Engineer: What surface of the target does this binder cover?

Analyst: A patch of strands and loops near the N-terminus, plus a loop near the C-terminus, on a cupin type-2 domain-containing protein from Chloroflexota. All structures and binding effects here are computed, not measured.

Engineer: The target sequence is: MKVQNYRQVKNIIAGSGVTMRVVAGPAEKAPNFVMRVFEIEKGSATPLHTHPWEHEIFIVSGKGVVRGAGRESPLQEGDAVTVLPGEQHSFLNTGRDIFRLICVVPLVDGKMPGMPARD

The starting three-helix minibinder is: QEERRFSREEREKFREGLEEIAELLEEMKRRGVSEEEREAYRSTLEMILDYLENPEAYEGYDVEYFRDLYYALLEGRKLLQ

Co-folded model of the target and the binder:
Amino acid sequence: MKVQNYRQVKNIIAGSGVTMRVVAGPAEKAPNFVMRVFEIEKGSATPLHTHPWEHEIFIVSGKGVVRGAGRESPLQEGDAVTVLPGEQHSFLNTGRDIFRLICVVPLVDGKMPGMPARD
Amino acid sequence: QEERRFSREEREKFREGLEEIAELLEEMKRRGVSEEEREAYRSTLEMILDYLENPEAYEGYDVEYFRDLYYALLEGRKLLQ
């Protein structure tokens, strides 16, 4: 069993105005899932993209939207989002404060999945 | 073991690109980019450099993950220009 505060985990870039922390995953020898904390600055968005694995997302704080495939849904603290494999998606901060979310992805072939790619 | 590493040629190319990114951090400071945001770029750079020297410490990651991180740093550079 390992306990750590996400603020102590190395924060890395994941896009313009977007950072990510891997708070549970390969370094902890977790065999199935990777938990990441994303922080999205005001007016910033994750790259619009698709991939062959799912996201399971929980909004920790702030306000935004998830968009893709001609759809847009508002998001707020406490919302859960399922992004299925192949679904186009981007998360945009539409609020005044940091838009913070937890994103869980599977290990892909036992490895950390790649960073989001543009388009 | 080498399947988890960049080739010698790839490592040298990455090091040259990472030196350019180090200059970007100074430009970000001059432009008033927050210390928090600059630290995220620095941490990303340091993680890639640590991987290049100690790839065995990154079991569970493959080389493509670090290539993606490198290109994310390059995209940040373009947005500052």

Is Glu37→Leu + Met47→Arg + Glu64→Lys + Asp68→Ile worth pursuing? Asp68 packs against the target's Met115 and hydrogen-bonds to its backbone; the others make little contact.

Analyst: No, predicted binding is far worse, with no reliable pose. Isoleucine cannot make Asp68's side-chain bond, though any of the edits could contribute.

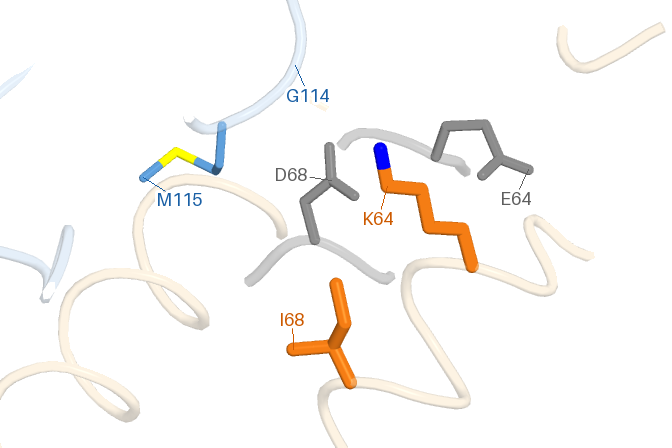
Asp68→Ile + Glu64→Lys overlaid on the starting pose near target Gly114 and Met115, with old side chains gray, new ones orange and target residues blue. The close-ups each come from a single predicted structure, whose polar contacts are dashed; the description keeps to bonds found in a majority of the models.

Engineer: Briefly, Ser43→Asn and binding? This helix 2 serine rests against the target's Lys10.

Analyst: A large predicted improvement, making this the baseline, the best design so far. Asn43 keeps that contact and adds hydrogen bonds to the target's Asn11, including its backbone. The longer amide probably reaches partners serine cannot. Binder Ala40 also gains packing against target Ile13.

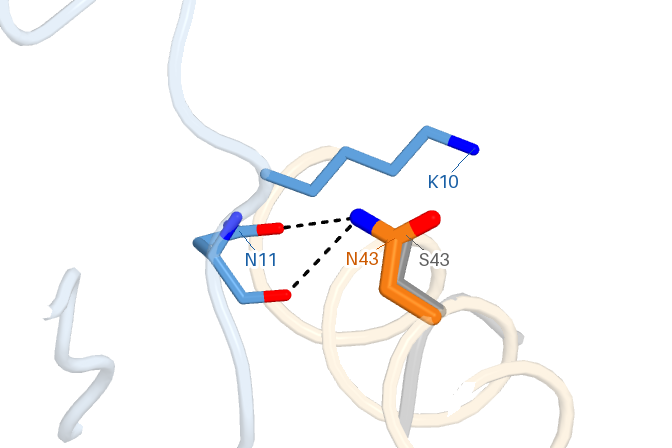
Ser43→Asn beside target Lys10 and Asn11.

Engineer: Does Glu39→Tyr + Glu46→Asn + Gly60→Ala + Leu69→Met outperform the baseline? The glutamates graze the target's Asn11 and Lys10, Gly60 bonds backbone to backbone with its Met112, and Leu69 contacts its Met115.

Analyst: No, it is predicted to underperform badly, with no dependable placement. Losing glycine's flexibility might strain the binder's loop, but that edit isn't isolated.

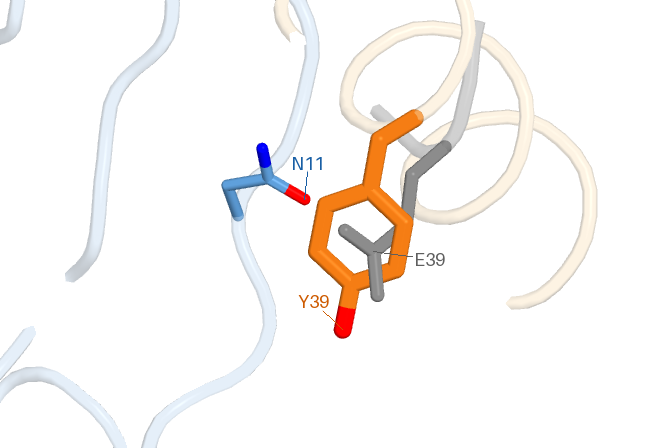
Glu39→Tyr overlaid on the baseline pose near target Asn11.

Engineer: If I introduce Phe14→Lys, at a helix 1 position with no steady target contact, does binding go down?

Analyst: No, predicted binding holds about steady. Lysine also stays clear of the target, which probably explains the tolerance. The baseline stands.

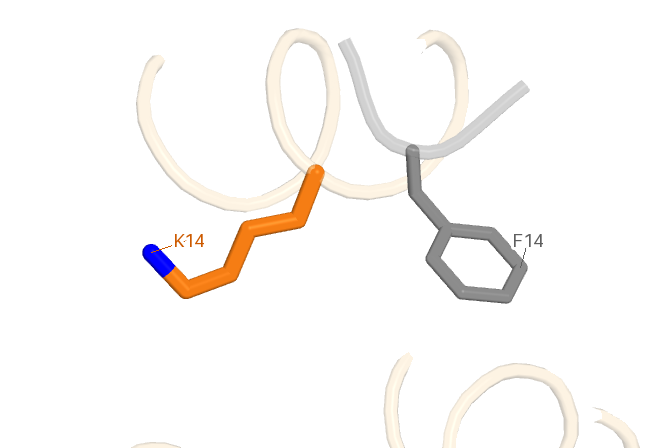
Phe14→Lys, with no target residue close enough to draw.

Engineer: What would you anticipate from Glu37→Tyr + Ala40→Glu + Leu73→Thr + Glu75→Lys? Glu37 bonds to the target's Gly17 backbone, Ala40 nestles against its Asn11, Ile12, Ile13 and Thr19, and Leu73 meets its Ile13. Glu75 has no steady partner.

Analyst: A large predicted decline. Tyr37 reaches target Ile13, but Glu40 loses both isoleucines, Thr73 loses contact, and Asn43 loses a bond to target Asn11. Poorer nonpolar coverage may contribute.

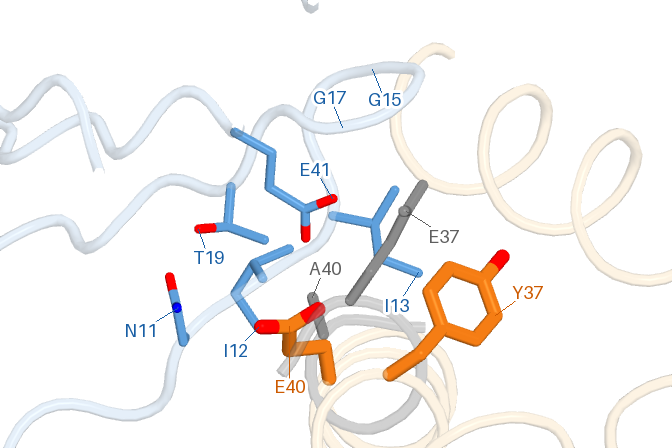
Ala40→Glu + Glu37→Tyr near target Asn11, Ile12, Ile13, Gly17 and Thr19.

Engineer: Is Glu36→Arg + Tyr41→Lys + Thr44→Glu + Tyr65→Gln worth pursuing? Glu36 pairs with the target's Arg21, Tyr41 and Thr44 contact its Ile13, and Tyr65 covers its Met112 and Met115.

Analyst: No, modelled binding is far worse and the pose is uncertain. Replacing a salt bridge with like charges, while putting polar groups against greasy side chains, is plausibly too costly.

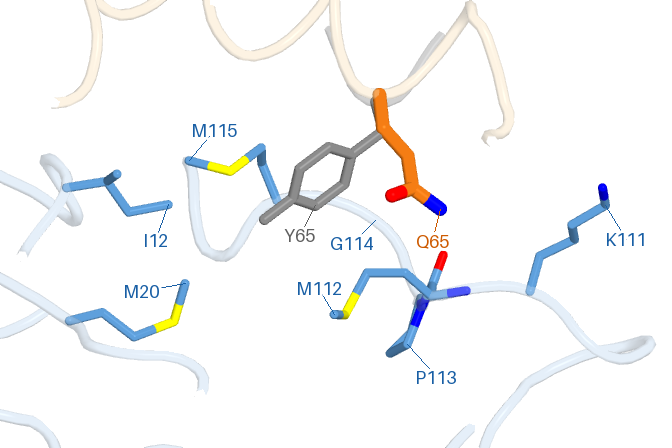
Tyr65→Gln overlaid on the baseline pose near target Met20, Met112 and Met115.

Engineer: Briefly, Glu27→Arg + Arg38→Leu + Tyr51→Phe + Asp62→Ser? None of these residues steadily touches the target.

Analyst: Predicted binding improves, and all four enter the baseline. Only Ser62 makes contact, bonding to the target's Met112 backbone through both its own backbone and its hydroxyl. Tyr65 gains target Met20, and Leu69 gains target Ile12. A better anchored loop is a plausible cause, though the credit is shared.

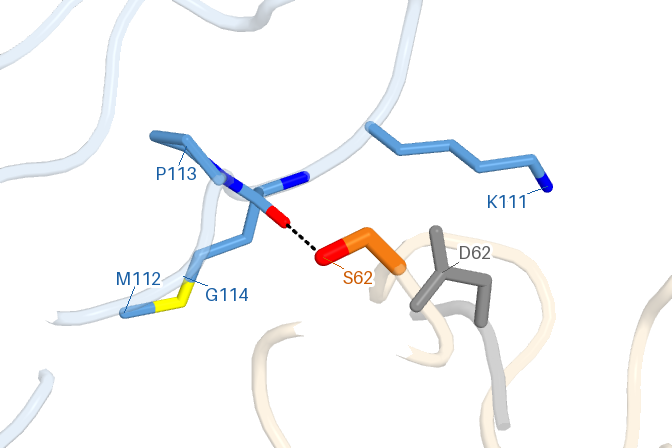
Asp62→Ser beside target Lys111 through Gly114.

Engineer: Does Glu46→His + Tyr65→Ala + Asp68→Trp + Leu69→Lys beat that baseline? Glu46 forms a salt bridge with the target's Lys10, and the other three surround its Met115.

Analyst: No, it falls far short in the prediction. Trp68 packs against target Ala14 and Met115, but the salt bridge and Asp68's hydrogen bond vanish, and Ala65 and Lys69 only brush the surface. One large ring apparently cannot replace those contacts.

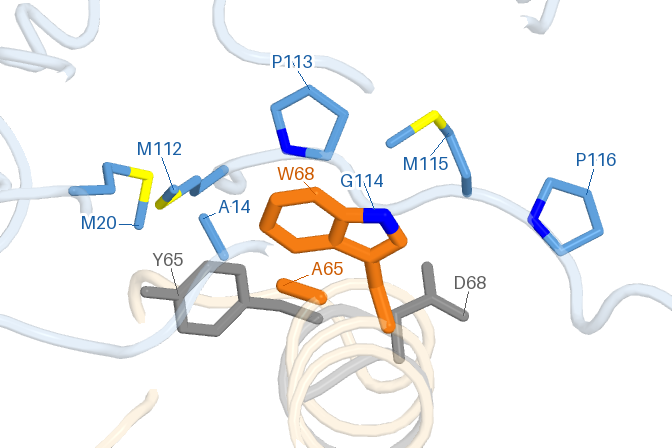
Tyr65→Ala + Asp68→Trp near target Ala14, Met20, Met112 and Met115.

Engineer: With Ala40→Ser + Tyr61→Leu + Ser62→Gly + Asp68→Leu, does binding go down? Ala40 contacts the target's Asn11 through Ile13, Tyr61 contacts its Pro26 and Met112, and Ser62 and Asp68 bond to its C-terminal loop.

Analyst: Yes, predicted binding drops sharply, without a trustworthy pose. Removing two hydrogen-bonding side chains and an aromatic ring probably loosens the hold on that loop.

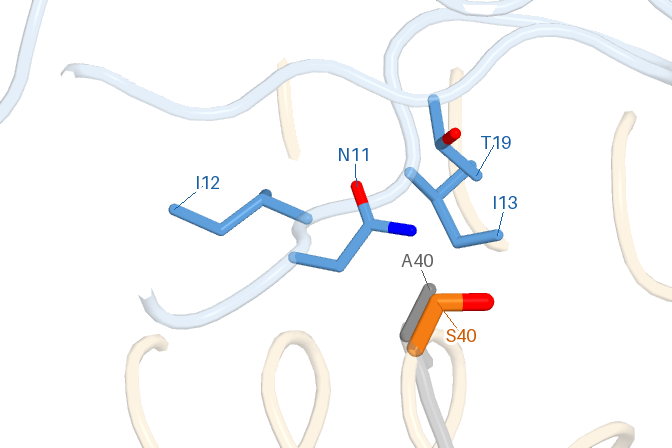
Ala40→Ser near target Asn11, Ile12, Ile13 and Thr19.

Engineer: What would you expect from Leu74→Lys? This helix 3 leucine has no steady target contact.

Analyst: A predicted decline. Lysine makes no contact either, and Ala40 slips off target Asn11. The contacts don't really explain it; perhaps leucine supports the binder's own fold.

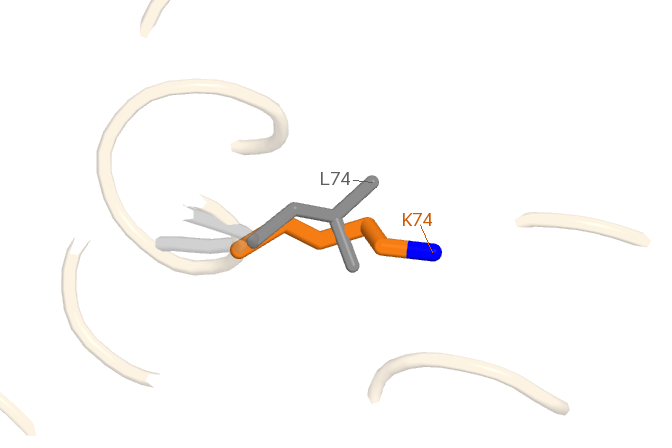
Leu74→Lys, with no target residue close enough to draw.

Engineer: Is Tyr41→Lys + Glu59→Gln + Leu69→Trp + Leu73→Met worth pursuing? Tyr41 and Leu73 touch the target's Ile13, Glu59 bonds to its Lys111, and Leu69 spans its Ile12 and Met115.

Analyst: No, computed binding is much worse. Trp69 keeps its packing and adds a bond to the target's Ile13 backbone, and Lys41 stays in contact. But Gln59, Met73, Ala40 and Tyr61 all lose contacts, suggesting a poorer overall fit.

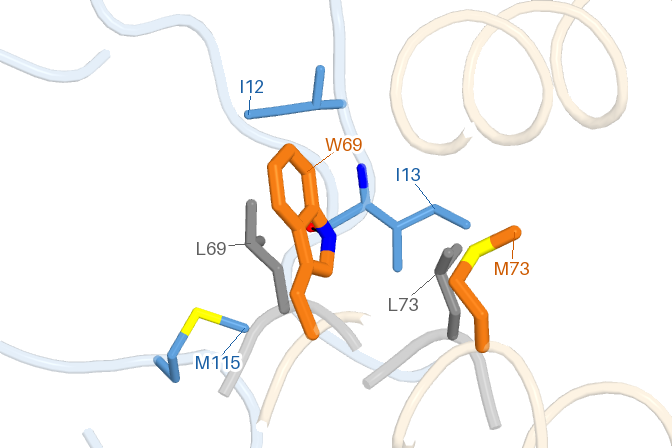
Leu69→Trp + Leu73→Met near target Ile12, Ile13 and Met115.

Engineer: Briefly, Asp68→Asn? The aspartate packs against the target's Met115 and bonds to its backbone.

Analyst: It impairs predicted binding. Asn68 keeps the bond but loses the packing, and Glu59 and Ser62 lose their bonds to the target's loop. Since the shapes are so similar, the carboxylate itself probably helps hold that loop in position.

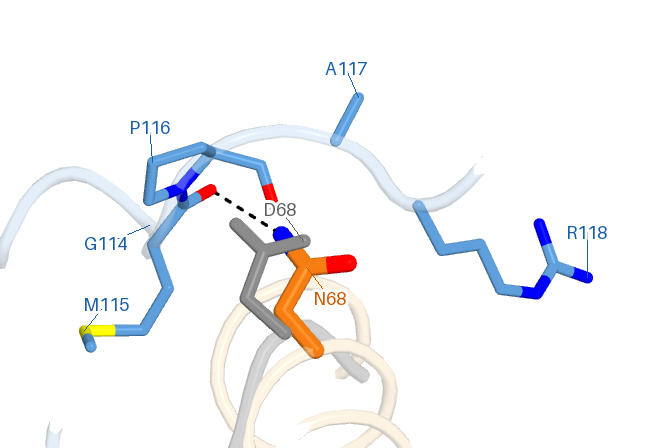
Asp68→Asn beside target Gly114 through Arg118.

Engineer: Does Glu16→Lys + Asn43→Ser + Phe51→Tyr + Ser62→Asp outperform the baseline? Asn43 and Ser62 bond to the target's Asn11 and Met112, respectively; the others lack steady contacts.

Analyst: No, it is predicted to do far worse. Ser43 keeps only its packing on target Lys10, and Asp62 keeps only the backbone-to-backbone bond. That fits the earlier gains depending on these side chains' hydrogen bonds.

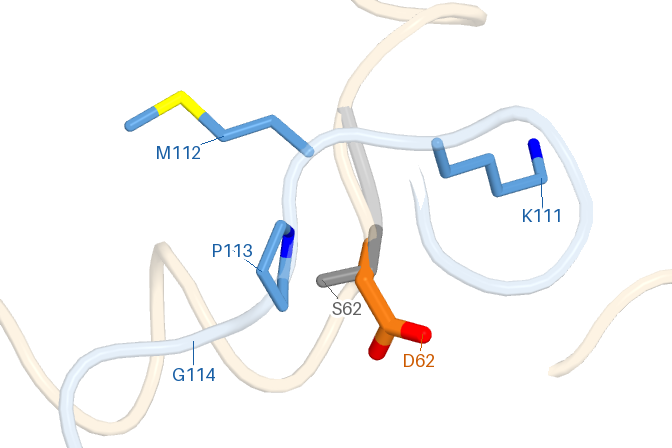
Ser62→Asp beside target Lys111 through Gly114.

Engineer: If I introduce Thr44→Glu + Ser62→Leu + Tyr65→Leu + Asp68→Tyr, does binding fall? Thr44, Ser62 and Asp68 bond to the target's backbone, while Tyr65 covers its Met20, Met112 and Met115.

Analyst: Yes, steeply in the prediction, and no convincing pose emerges. Bonds to backbone need precise reach, which the larger replacements probably cannot match.

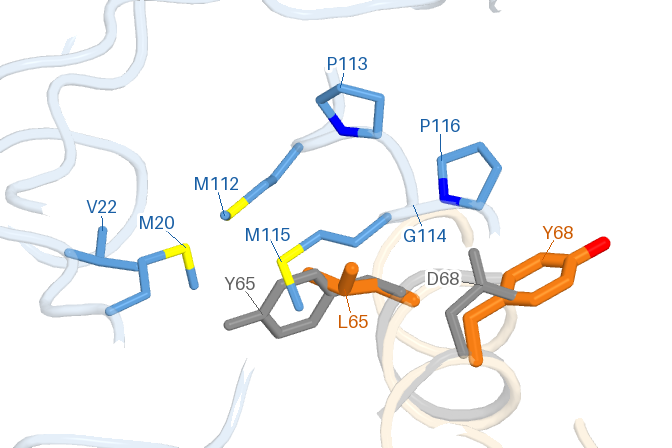
Asp68→Tyr + Tyr65→Leu overlaid on the baseline pose near target Met20, Met112 and Met115.

Engineer: What do you anticipate for Ala40→Asp? The alanine lies against the target's Asn11, Ile12 and Ile13.

Analyst: Essentially no predicted change, so alanine stays. Asp40 trades target Ile12 for Thr19, while Thr44 picks up both isoleucines and Ala72 meets Ile13. Those neighbours may compensate for the added charge.

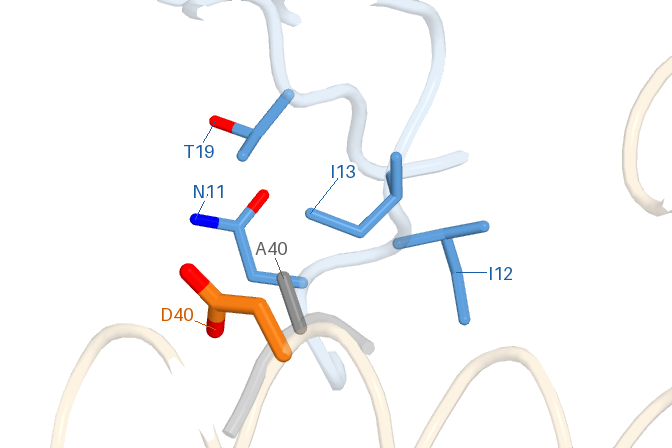
Ala40→Asp near target Asn11, Ile12, Ile13 and Thr19.

Engineer: Is Lys13→Arg + Ile48→Val + Glu64→Asn + Glu75→Asp worth pursuing? Glu64 grazes the target's Gly114, and the rest have no steady contact.

Analyst: Yes, it is predicted to bind better and becomes the baseline. The new residues add no contacts, but Thr44 and Ala72 now pack against target Ile13. The effect may be indirect, and no single edit can be credited.

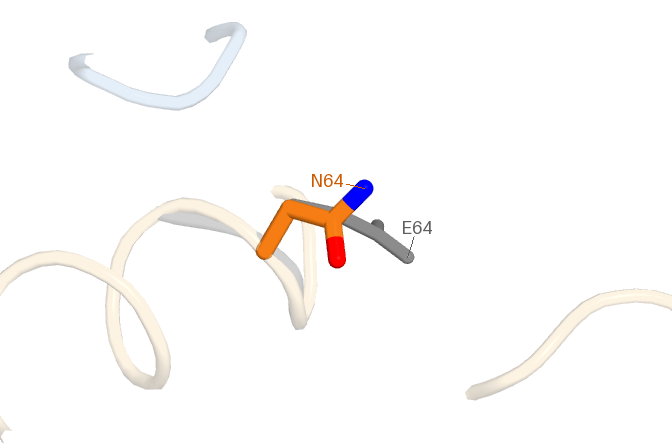
Glu64→Asn, with no target residue close enough to draw.

Engineer: Briefly, Tyr41→Leu + Glu59→Ala + Leu69→Asp + Ala72→Ser? Tyr41 and Ala72 touch the target's Ile13, Glu59 bonds to its Lys111, and Leu69 contacts its Ile12 and Met115.

Analyst: Predicted binding is severely impaired, and the placement is unreliable. Burying Asp69's charge between nonpolar side chains is one likely contributor.

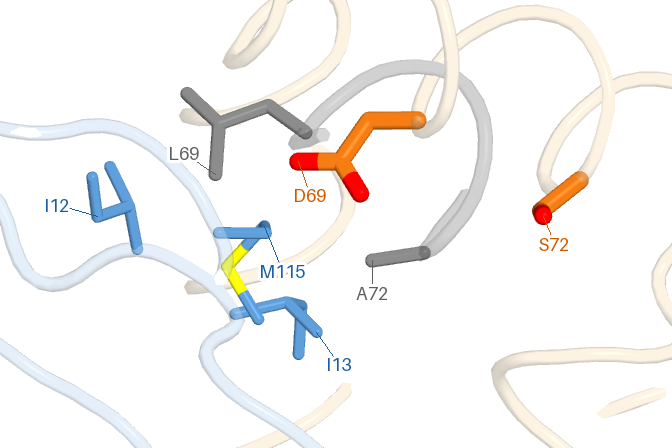
Leu69→Asp + Ala72→Ser near target Ile12, Ile13 and Met115.

Engineer: Does Ala40→Met + Asn43→Ser + Gly60→Ala + Phe66→Trp outperform the baseline? Ala40 contacts the target's Ile12 and Ile13, Asn43 and Gly60 bond to its Asn11 and Met112, and Phe66 has no steady contact.

Analyst: No, it is predicted to be far weaker. The pose shifts, both bonds disappear, Met40 trades target Ile12 for Asn11, and Ala60 meets target Trp53. Lost anchors and added bulk may together displace the binder.

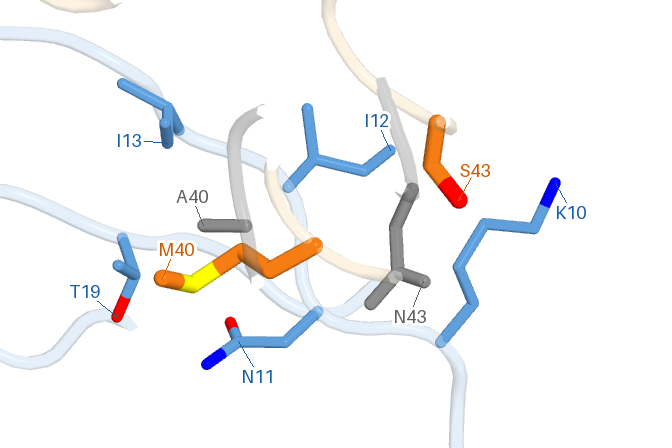
Ala40→Met + Asn43→Ser near target Lys10 through Ile13 and Thr19.

Engineer: With Glu39→Lys + Glu46→Met + Asn64→Gln + Asp68→Val, does binding go down? The first three only skim the target, while Asp68 grips its Met115.

Analyst: Yes, predicted binding drops a long way. Val68 retains the packing but not the hydrogen bond, and Ser62 loses its bonds to target Met112. This echoes Asp68→Asn, although the other edits may contribute.

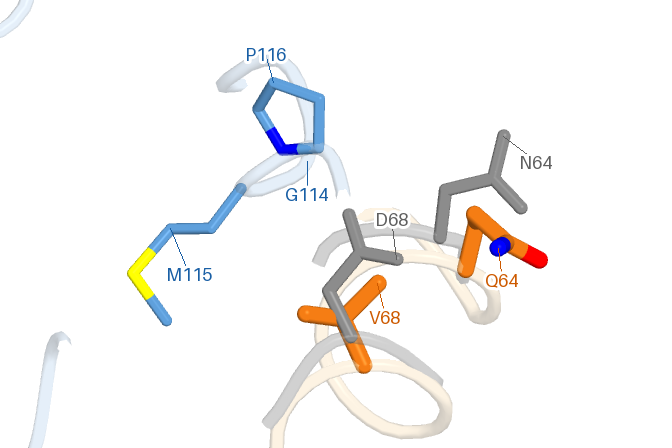
Asp68→Val + Asn64→Gln near target Gly114, Met115 and Pro116.

Engineer: Which design is best overall?

Analyst: The baseline carrying Lys13→Arg + Glu27→Arg + Arg38→Leu + Ser43→Asn + Ile48→Val + Tyr51→Phe + Asp62→Ser + Glu64→Asn + Glu75→Asp. It has a confident modelled interface and is predicted to bind far better than the start.

Its sequence is: QEERRFSREERERFREGLEEIAELLERMKRRGVSEEELEAYRNTLEMVLDFLENPEAYEGYSVNYFRDLYYALLDGRKLLQ

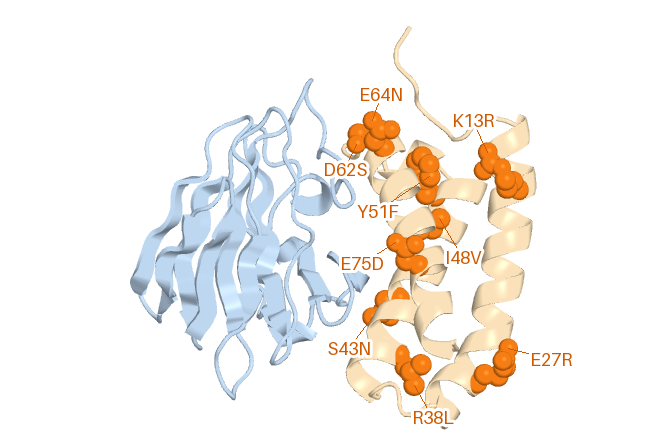
The final complex, with the target pale blue, the binder pale orange and side chains that differ from the start as orange spheres.

Engineer: So what does this target want from a binder?

Analyst: The predictions favor short polar side chains that reach its backbone: binder Asn43 to target Asn11, Thr44 to Ile13, Ser62 to Met112, and Asp68 to Met115, with Gly60 adding a backbone bond. Single edits support Asn43 and Asp68 most directly.

Around those anchors, they favor nonpolar packing: binder Tyr41, Leu69, Ala72 and Leu73 on the target's Ile12 and Ile13, and aromatic Tyr61 and Tyr65 on its Met112. That evidence comes from combined edits and is less certain. Position 40 accepts alanine or aspartate.

The predictions argue against trading the anchors for bulk, putting charge into the packing around position 69, or assuming that a residue without target contact, such as Leu74, is free to change.